Swapping residues in a nanobody against a MalT-like TPR domain protein

The target was a bacterial MalT-like TPR region domain-containing protein, possibly just one domain of it. The binding site was mostly helical, with a short stretch of loop, and the binder was a 119-residue nanobody (VHH).

Target sequence: MGLLDVALDRLTLGRAYLQQGNFSEASQWLNQAVNDLYKEGSQDDLPRGLLARAALLRDIRNPNRDFARARQDLQEVYDIAEPSGMRLHLTDYHLEMARLLLAEREDSVGSFSGNGMHTIQEHAAQAAKLIEETGYKRRLPELQELQHKISAIAANDTGLNTQC

Starting nanobody: QVQLAETGGGLVQPGGARTLSCAASESLKSMSVMGWYRQAPGKPRELVAEIGRFGKILYGDSLKGRFTISRDNAANTVNLQMNNLAPEDTALYYCNAETMTIAGFENYWGQGTQVTVSS

Predicted structure:
Amino acid sequence: MGLLDVALDRLTLGRAYLQQGNFSEASQWLNQAVNDLYKEGSQDDLPRGLLARAALLRDIRNPNRDFARARQDLQEVYDIAEPSGMRLHLTDYHLEMARLLLAEREDSVGSFSGNGMHTIQEHAAQAAKLIEETGYKRRLPELQELQHKISAIAANDTGLNTQC
Amino acid sequence: QVQLAETGGGLVQPGGARTLSCAASESLKSMSVMGWYRQAPGKPRELVAEIGRFGKILYGDSLKGRFTISRDNAANTVNLQMNNLAPEDTALYYCNAETMTIAGFENYWGQGTQVTVSS
């Protein structure tokens, strides 16, 4: 079994544990998967590992959540995917950036930017544009859920009249 | 530290036009949002226009249609084209930039440039 196959198996396990809310096991497997993807050197697959680890690190329920490290992983996804035109990875990047910023807003006490909603809305709009252009309809339910969360926040913010 | 320098202010006739420019000390690609705010004497500071890293624009409610914001990556500037100026547009215009760092968002402000629309 090659290093890439091992990395992808570990990624699958880590994502399954994350979906179950088992953050300890998810962290173990996702860190190993990302390390193996670095060693293997695949630019096509490394973003998958980084995206999954960012989702772990931004999960509000995770006692070891780390928004700064999630942001570092997502920046690396962008740096790989944007110059290479990897539009499916860019779609997932924008979705996870919006989720990270929403989680950061939810977890923050007074430190989140007042203009952070513009940034969240922009990432959602970029994801929507990319889904339409590429036909990546598998992500439509996730986009719609994100859009509903953004709309709910806008409805709760009294006196702020912003365009979405 | 991001430093912002506004230019383009001054005295203008009613109905006139003016372009404000904001030069940033760091690449615009590192800014999550950049924009223009204004403050007239005795009034709170208000949003004029802002533009996101990927081009999403938001205008202040009363300014839509007369003002246009754009980014110029080659010049490393954010520009505000103001048309059909009226005396009520008289204000100190501020450039604002928001960066997203590892530690979170940080905001930077320029010192402002005065636009005065003569009666």

All structures and binding outcomes here were computed, and none was measured. Numbering runs sequentially along each chain and follows no antibody scheme.

In the starting model, the nanobody's CDR2 lay against the target helix carrying H118 and E122. CDR3 reached target A68, R71, M97 and L101, along with the loop around F112 and S113, while framework Y37 hydrogen-bonded to target N115. Each design was made from the best one so far, the incumbent, and compared with it. All swaps were in the nanobody.

1. F54N greatly weakened predicted binding. In CDR2, F54 had packed against target Y78, H94, E122 and Q126, with a backbone hydrogen bond to E122. The asparagine design could not be placed reliably on the target. A small polar amide probably could not replace a broad ring lying among aromatic neighbours.

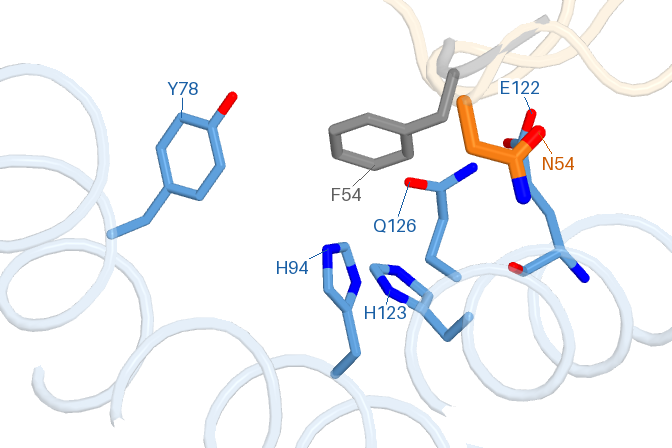
F54N laid onto the earlier pose near target Y78, H94, E122 and Q126, with the old side chain gray, the new one orange and target residues blue. In every panel, a dashed line is a polar contact in that particular model; the description keeps to bonds found in a majority of the models.

2. What G104S did to modelled binding was reduce it sharply. G104 in CDR3 had only grazed target R71, and with serine there was no dependable pose. So slight a contact does not explain the loss, although glycine may have allowed a backbone shape that serine disfavours.

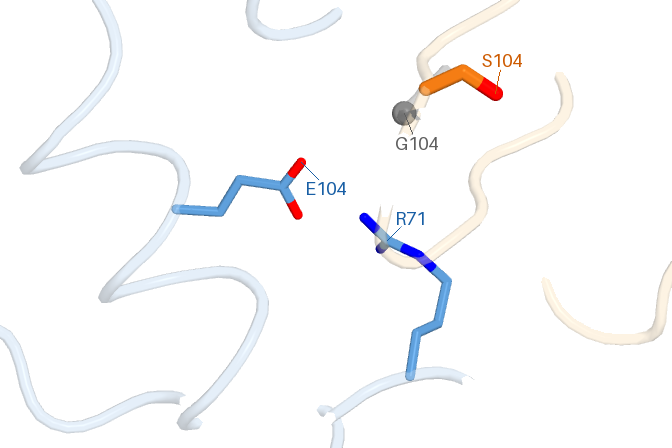
G104S laid onto the earlier pose, with target R71 and E104.

3. The nanobody was changed by E98T/I102S, and a large predicted impairment followed. In CDR3, E98 had hydrogen-bonded to target S113 and rested against N115, while I102 had touched target A68. No convincing complex emerged. Threonine may have been too short for the hydrogen bond, and serine offered less nonpolar surface than isoleucine, but the two effects could not be separated.

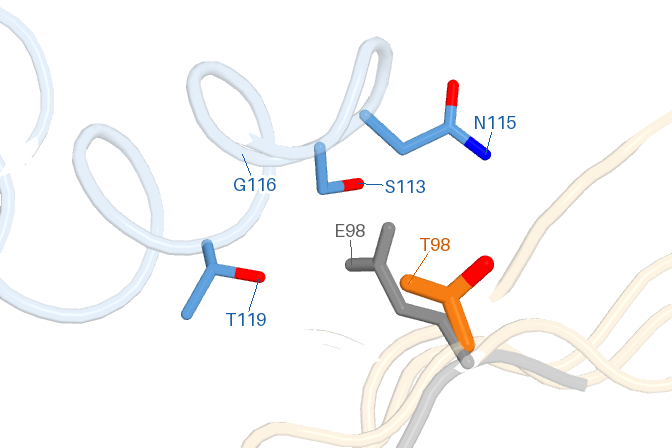
E98T overlaid on the earlier pose beside target S113, N115, G116 and T119.

4. With N107I, the computed interface was far worse than the incumbent's. N107 in CDR3 had made only glancing contact with target S113 and N115, and the variant's placement was uncertain. A branched hydrocarbon might suit that polar edge poorly, but the contacts did not account for the size of the drop.

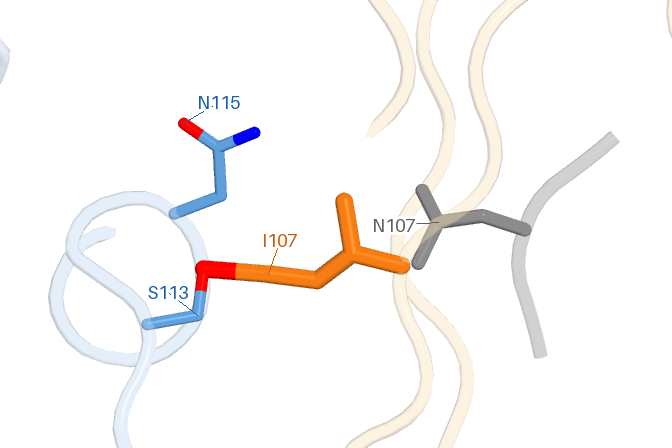
N107I beside target S113 and N115.

5. I51V/F105P weakened predicted binding. I51 in CDR2 had merely brushed target H118, whereas F105 in CDR3 had nestled among target L101, F112, S113, G116 and T119. The design gave no trustworthy pose. Proline removes the aromatic ring and restricts the backbone, which made it the more obvious suspect, though neither swap was tested alone.

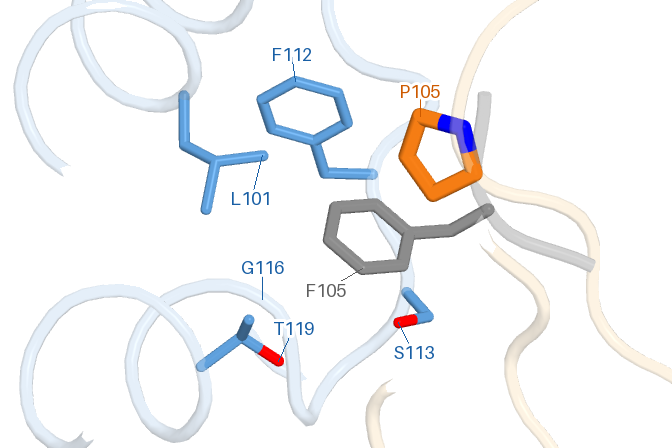
F105P with target L101, F112, S113, G116 and T119.

6. The effect of K56L on modelled binding was to improve it, and this design became the incumbent. Like the lysine, this CDR2 leucine lay against target H118, Q121 and E122 and kept the backbone hydrogen bonds to H118 and E122. Elsewhere, nanobody F105 lost its contact with target T119. Since position 56 kept the same partners, the reason is an inference: leucine may have supplied the packing of lysine's hydrocarbon stem with less flexibility and no charge to shield from water.

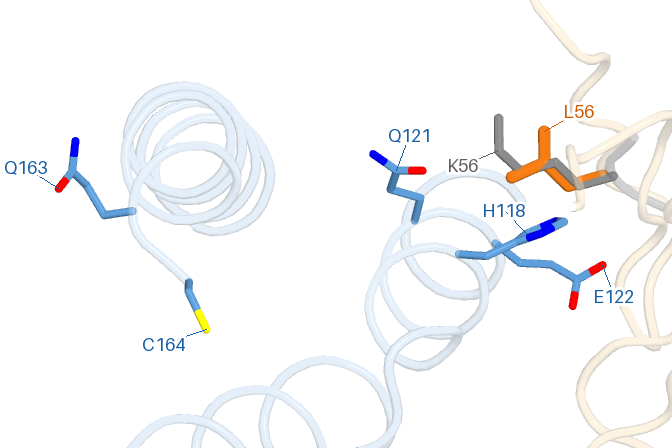
K56L with target H118, Q121 and E122.

7. The new incumbent was changed by L56Q, and predicted binding fell steeply. Leucine had sat against target H118, Q121 and E122, but glutamine yielded no reliable arrangement. Glutamine is also uncharged, so removing lysine's charge was unlikely to be the whole reason for the earlier gain. Nonpolar surface, which leucine and the lysine stem both offer, fitted the three residues better as an explanation.

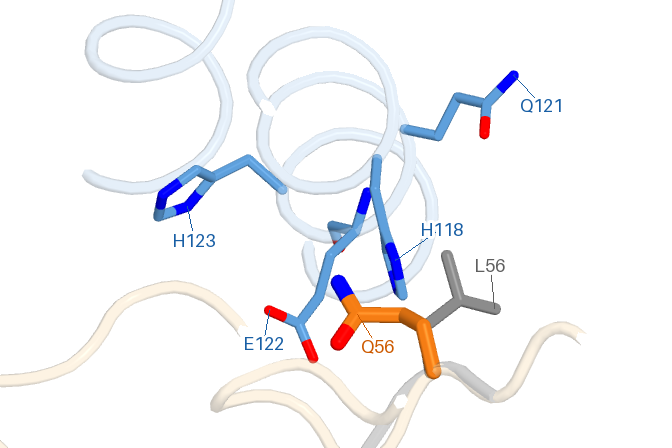
L56Q laid onto the earlier pose near target H118, Q121, E122 and H123.

8. For F54N/F105I, the predicted interface fell far below the incumbent's. Nanobody F54 had covered target Y78, H94, E122, H123 and Q126, and F105 had met target L101, F112, S113 and G116. Without both rings, the binding position was unresolved. F54N had already been very damaging alone, so this said little about isoleucine at 105.

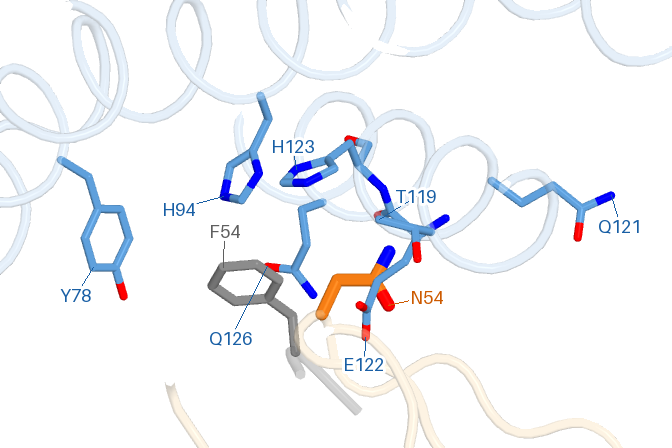
F54N overlaid on the earlier pose among target Y78, H94, E122, H123 and Q126.

9. E98L severely weakened expected binding. The glutamate had hydrogen-bonded to target S113 and leaned on N115, and the leucine design had no credible pose. A leucine side chain cannot make that bond. Together with design 3, this suggested that the position needed a polar group with enough reach to meet the target loop.

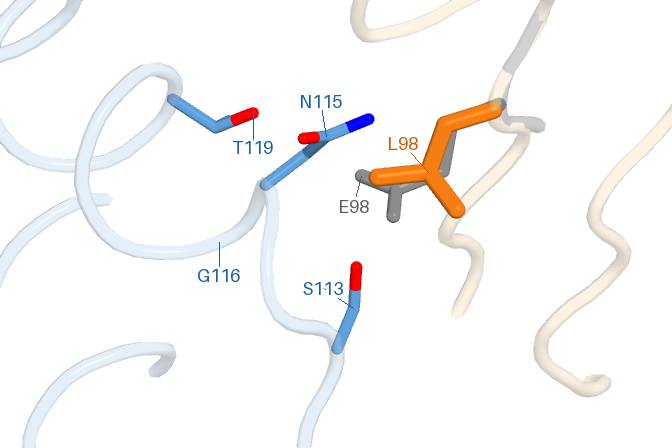
E98L laid onto the earlier pose with target S113, N115, G116 and T119.

10. What R53N/F54R did to computed binding was cut it heavily. Both CDR2 positions had made backbone hydrogen bonds to target E122, and F54 had filled the patch by target Y78 and H94. The variant could not be positioned with confidence. Arginine can pair with glutamate, but here it may have been a poor substitute for the ring. R53N could also have contributed.

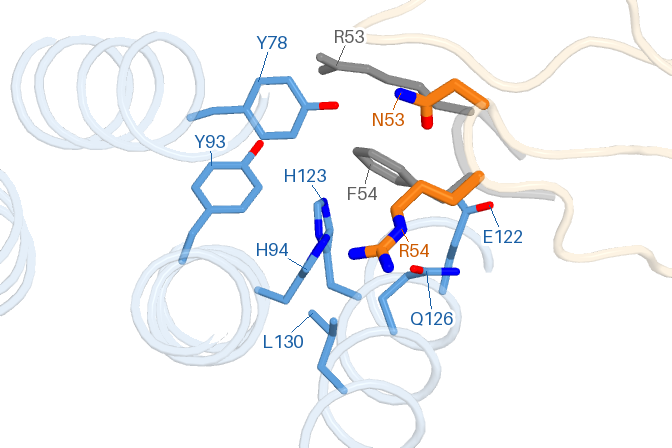
R53N/F54R overlaid on the earlier pose near target Y78, H94, E122 and Q126.

11. The swaps I51V/G104Y were made, and predicted binding declined. V51 skimmed target H118 just as isoleucine had, while Y104 found no consistent partner in place of glycine's faint contact with target R71. These contacts did not explain the decline. The design with bulky tyrosine lost less ground than G104S had, though from a different incumbent, which argued against simple crowding at 104.

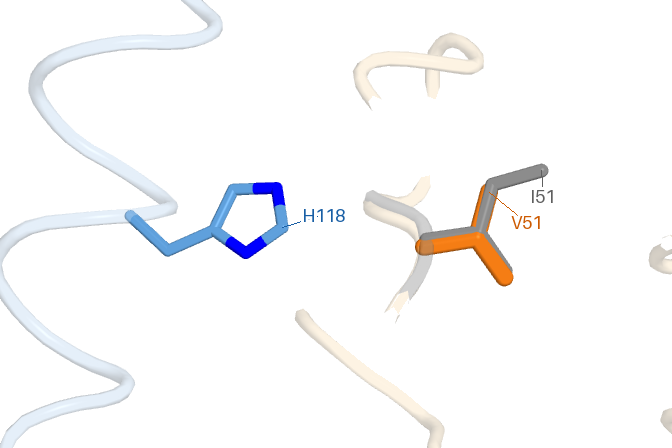
I51V beside target H118.

12. With V33P/G55T, the modelled interface was much worse than the incumbent's. In CDR1, V33 had touched target N115 and H118, and proline kept only H118. T55 in CDR2 retained the backbone hydrogen bond to target E122. New backbone hydrogen bonds joined nanobody S32 to target T119 and nanobody G52 to target H118, and F105 picked up target N115. However, nanobody E98 lost both its bond to target S113 and its contact with N115. The new contacts apparently did not make up for those lost, and either swap could have caused the rearrangement.

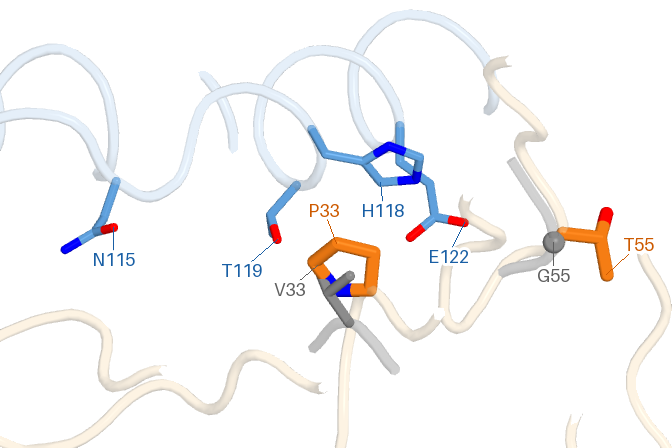
V33P/G55T with target N115, H118, T119 and E122.

13. F54S/F105Q greatly weakened predicted binding. Polar side chains replaced both the CDR2 ring facing target Y78 and H94 and the CDR3 ring facing target L101 and F112, and no dependable complex resulted. This was consistent with a need for hydrophobic packing at these patches, without showing how much each ring mattered.

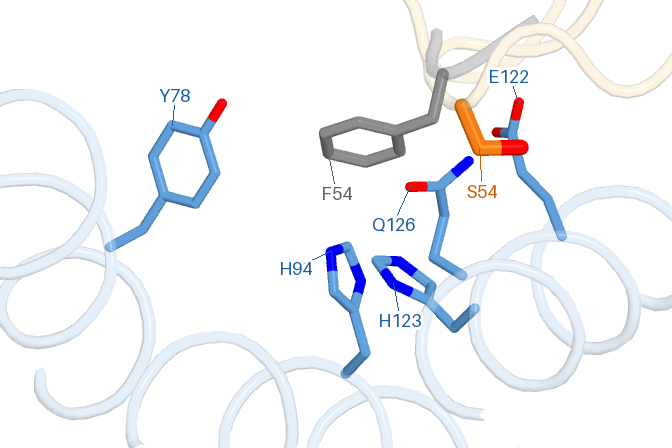
F54S laid onto the earlier pose among target Y78, H94, E122, H123 and Q126.

14. The effect of E50Y on computed binding was a large reduction. E50 in CDR2 had both touched and hydrogen-bonded to target H118. Tyrosine still touched H118 but bonded to target Q121 instead, and nanobody L58 lost its packing against H118. A carboxylate is a good partner for a histidine ring's NH, and a bond elsewhere from a bulkier residue seemed a poor exchange.

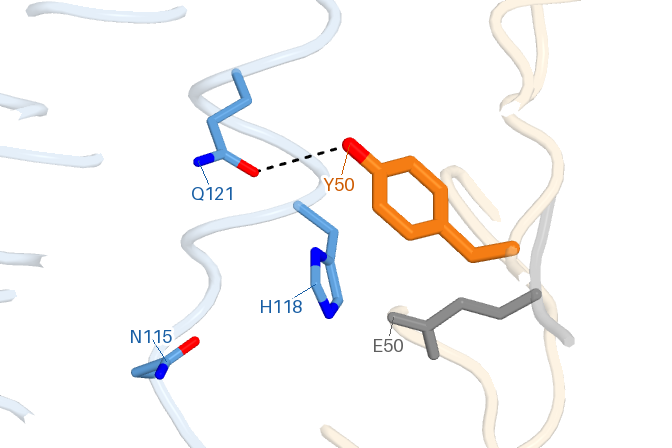
E50Y with target N115, H118 and Q121.

15. The nanobody was changed by L58K, and predicted binding improved, making K56L/L58K the incumbent. L58 in CDR2 had packed against target H118, whereas lysine hardly reached it, so the contacts did not explain the gain. Lysine may have suited a partly exposed position or offered longer-range attraction to acidic target residues, but no salt bridge was seen.

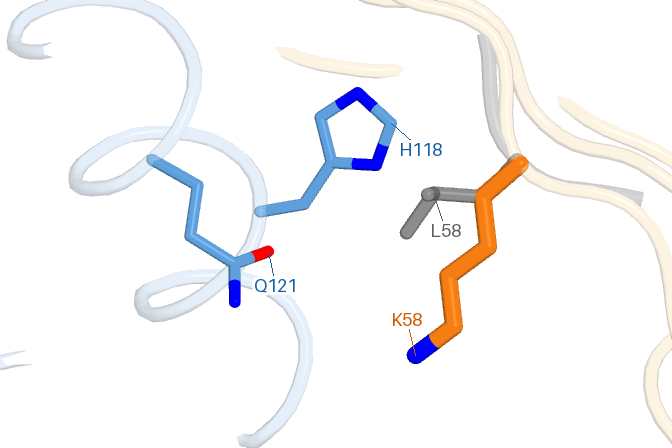
L58K beside target H118 and Q121.

16. For K29R, the predicted interface was about equal to the incumbent's, and the swap was not kept. Neither lysine nor arginine at this CDR1 position held a lasting contact with the target. Little change was understandable for an exchange that preserved charge outside the main interface.

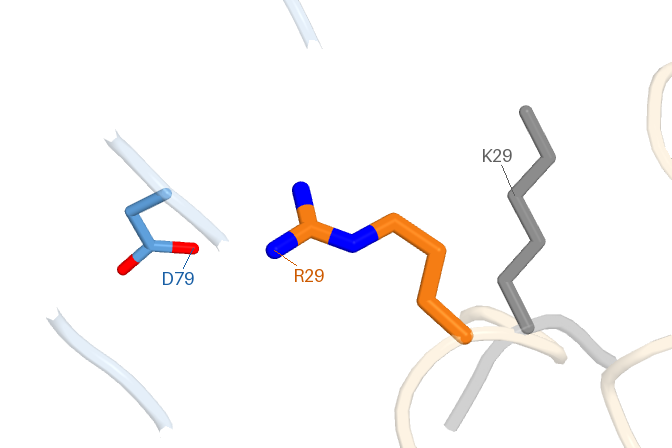
K29R with target D79.

17. M100L/T101G strengthened predicted binding, and both swaps were kept. In CDR3, M100 had rested against target R71 and M97, while leucine kept R71 and met target L101 in place of M97. Nanobody G101 preserved the backbone hydrogen bond to target R71, so that bond did not need threonine's side chain. Leucine may have fitted the nonpolar patch better, or glycine may have let the loop settle, but neither swap could be credited alone.

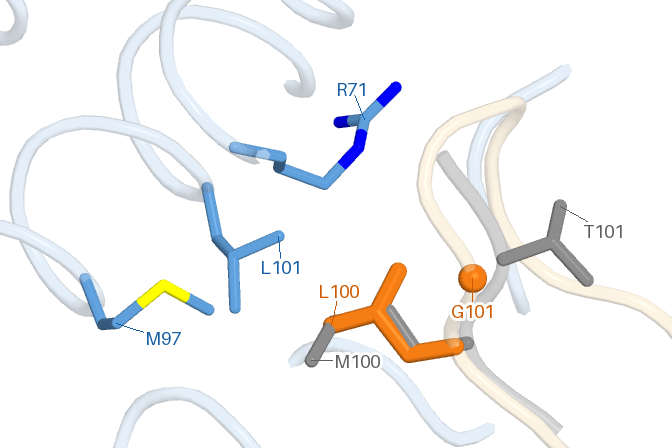
M100L/T101G with target R71, M97 and L101.

The best design overall carried K56L/L58K/M100L/T101G. Its predicted binding was far better than the starting nanobody's, and its interface was modelled with confidence.

Final nanobody: QVQLAETGGGLVQPGGARTLSCAASESLKSMSVMGWYRQAPGKPRELVAEIGRFGLIKYGDSLKGRFTISRDNAANTVNLQMNNLAPEDTALYYCNAETLGIAGFENYWGQGTQVTVSS

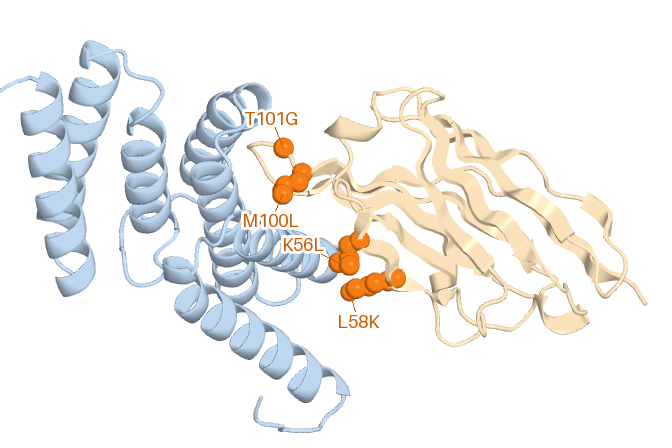
The whole final complex, with the target pale blue, the nanobody pale orange and side chains that differ from the start as orange spheres.

Compared with the start, the final model also showed nanobody N96 hydrogen-bonded to target N115. Nanobody I102 now reached target R71 and Q72 as well as A68, with a backbone hydrogen bond to R71.

For this target, the predictions favoured hydrophobic packing combined with specific polar contacts. In CDR2, that meant phenylalanine at 54 against target Y78 and H94, leucine at 56 along the helix bearing H118 and E122, glutamate at 50 bonded to H118, and backbone hydrogen bonds from positions 53 to 56 to E122. Lysine was preferred to leucine at 58, for unclear reasons. In CDR3, they favoured glutamate at 98 for target S113, the leucine and glycine pair at 100 and 101 by target R71, and probably phenylalanine at 105 against target L101 and F112, although that ring was never swapped alone.

The predictions argued against polar replacements at nanobody position 54, glutamine at 56, and giving up the carboxylates at 50 and 98. They also favoured leaving G104, N107 and the V33/G55 pair as they were, since even residues with little direct contact could be costly to change.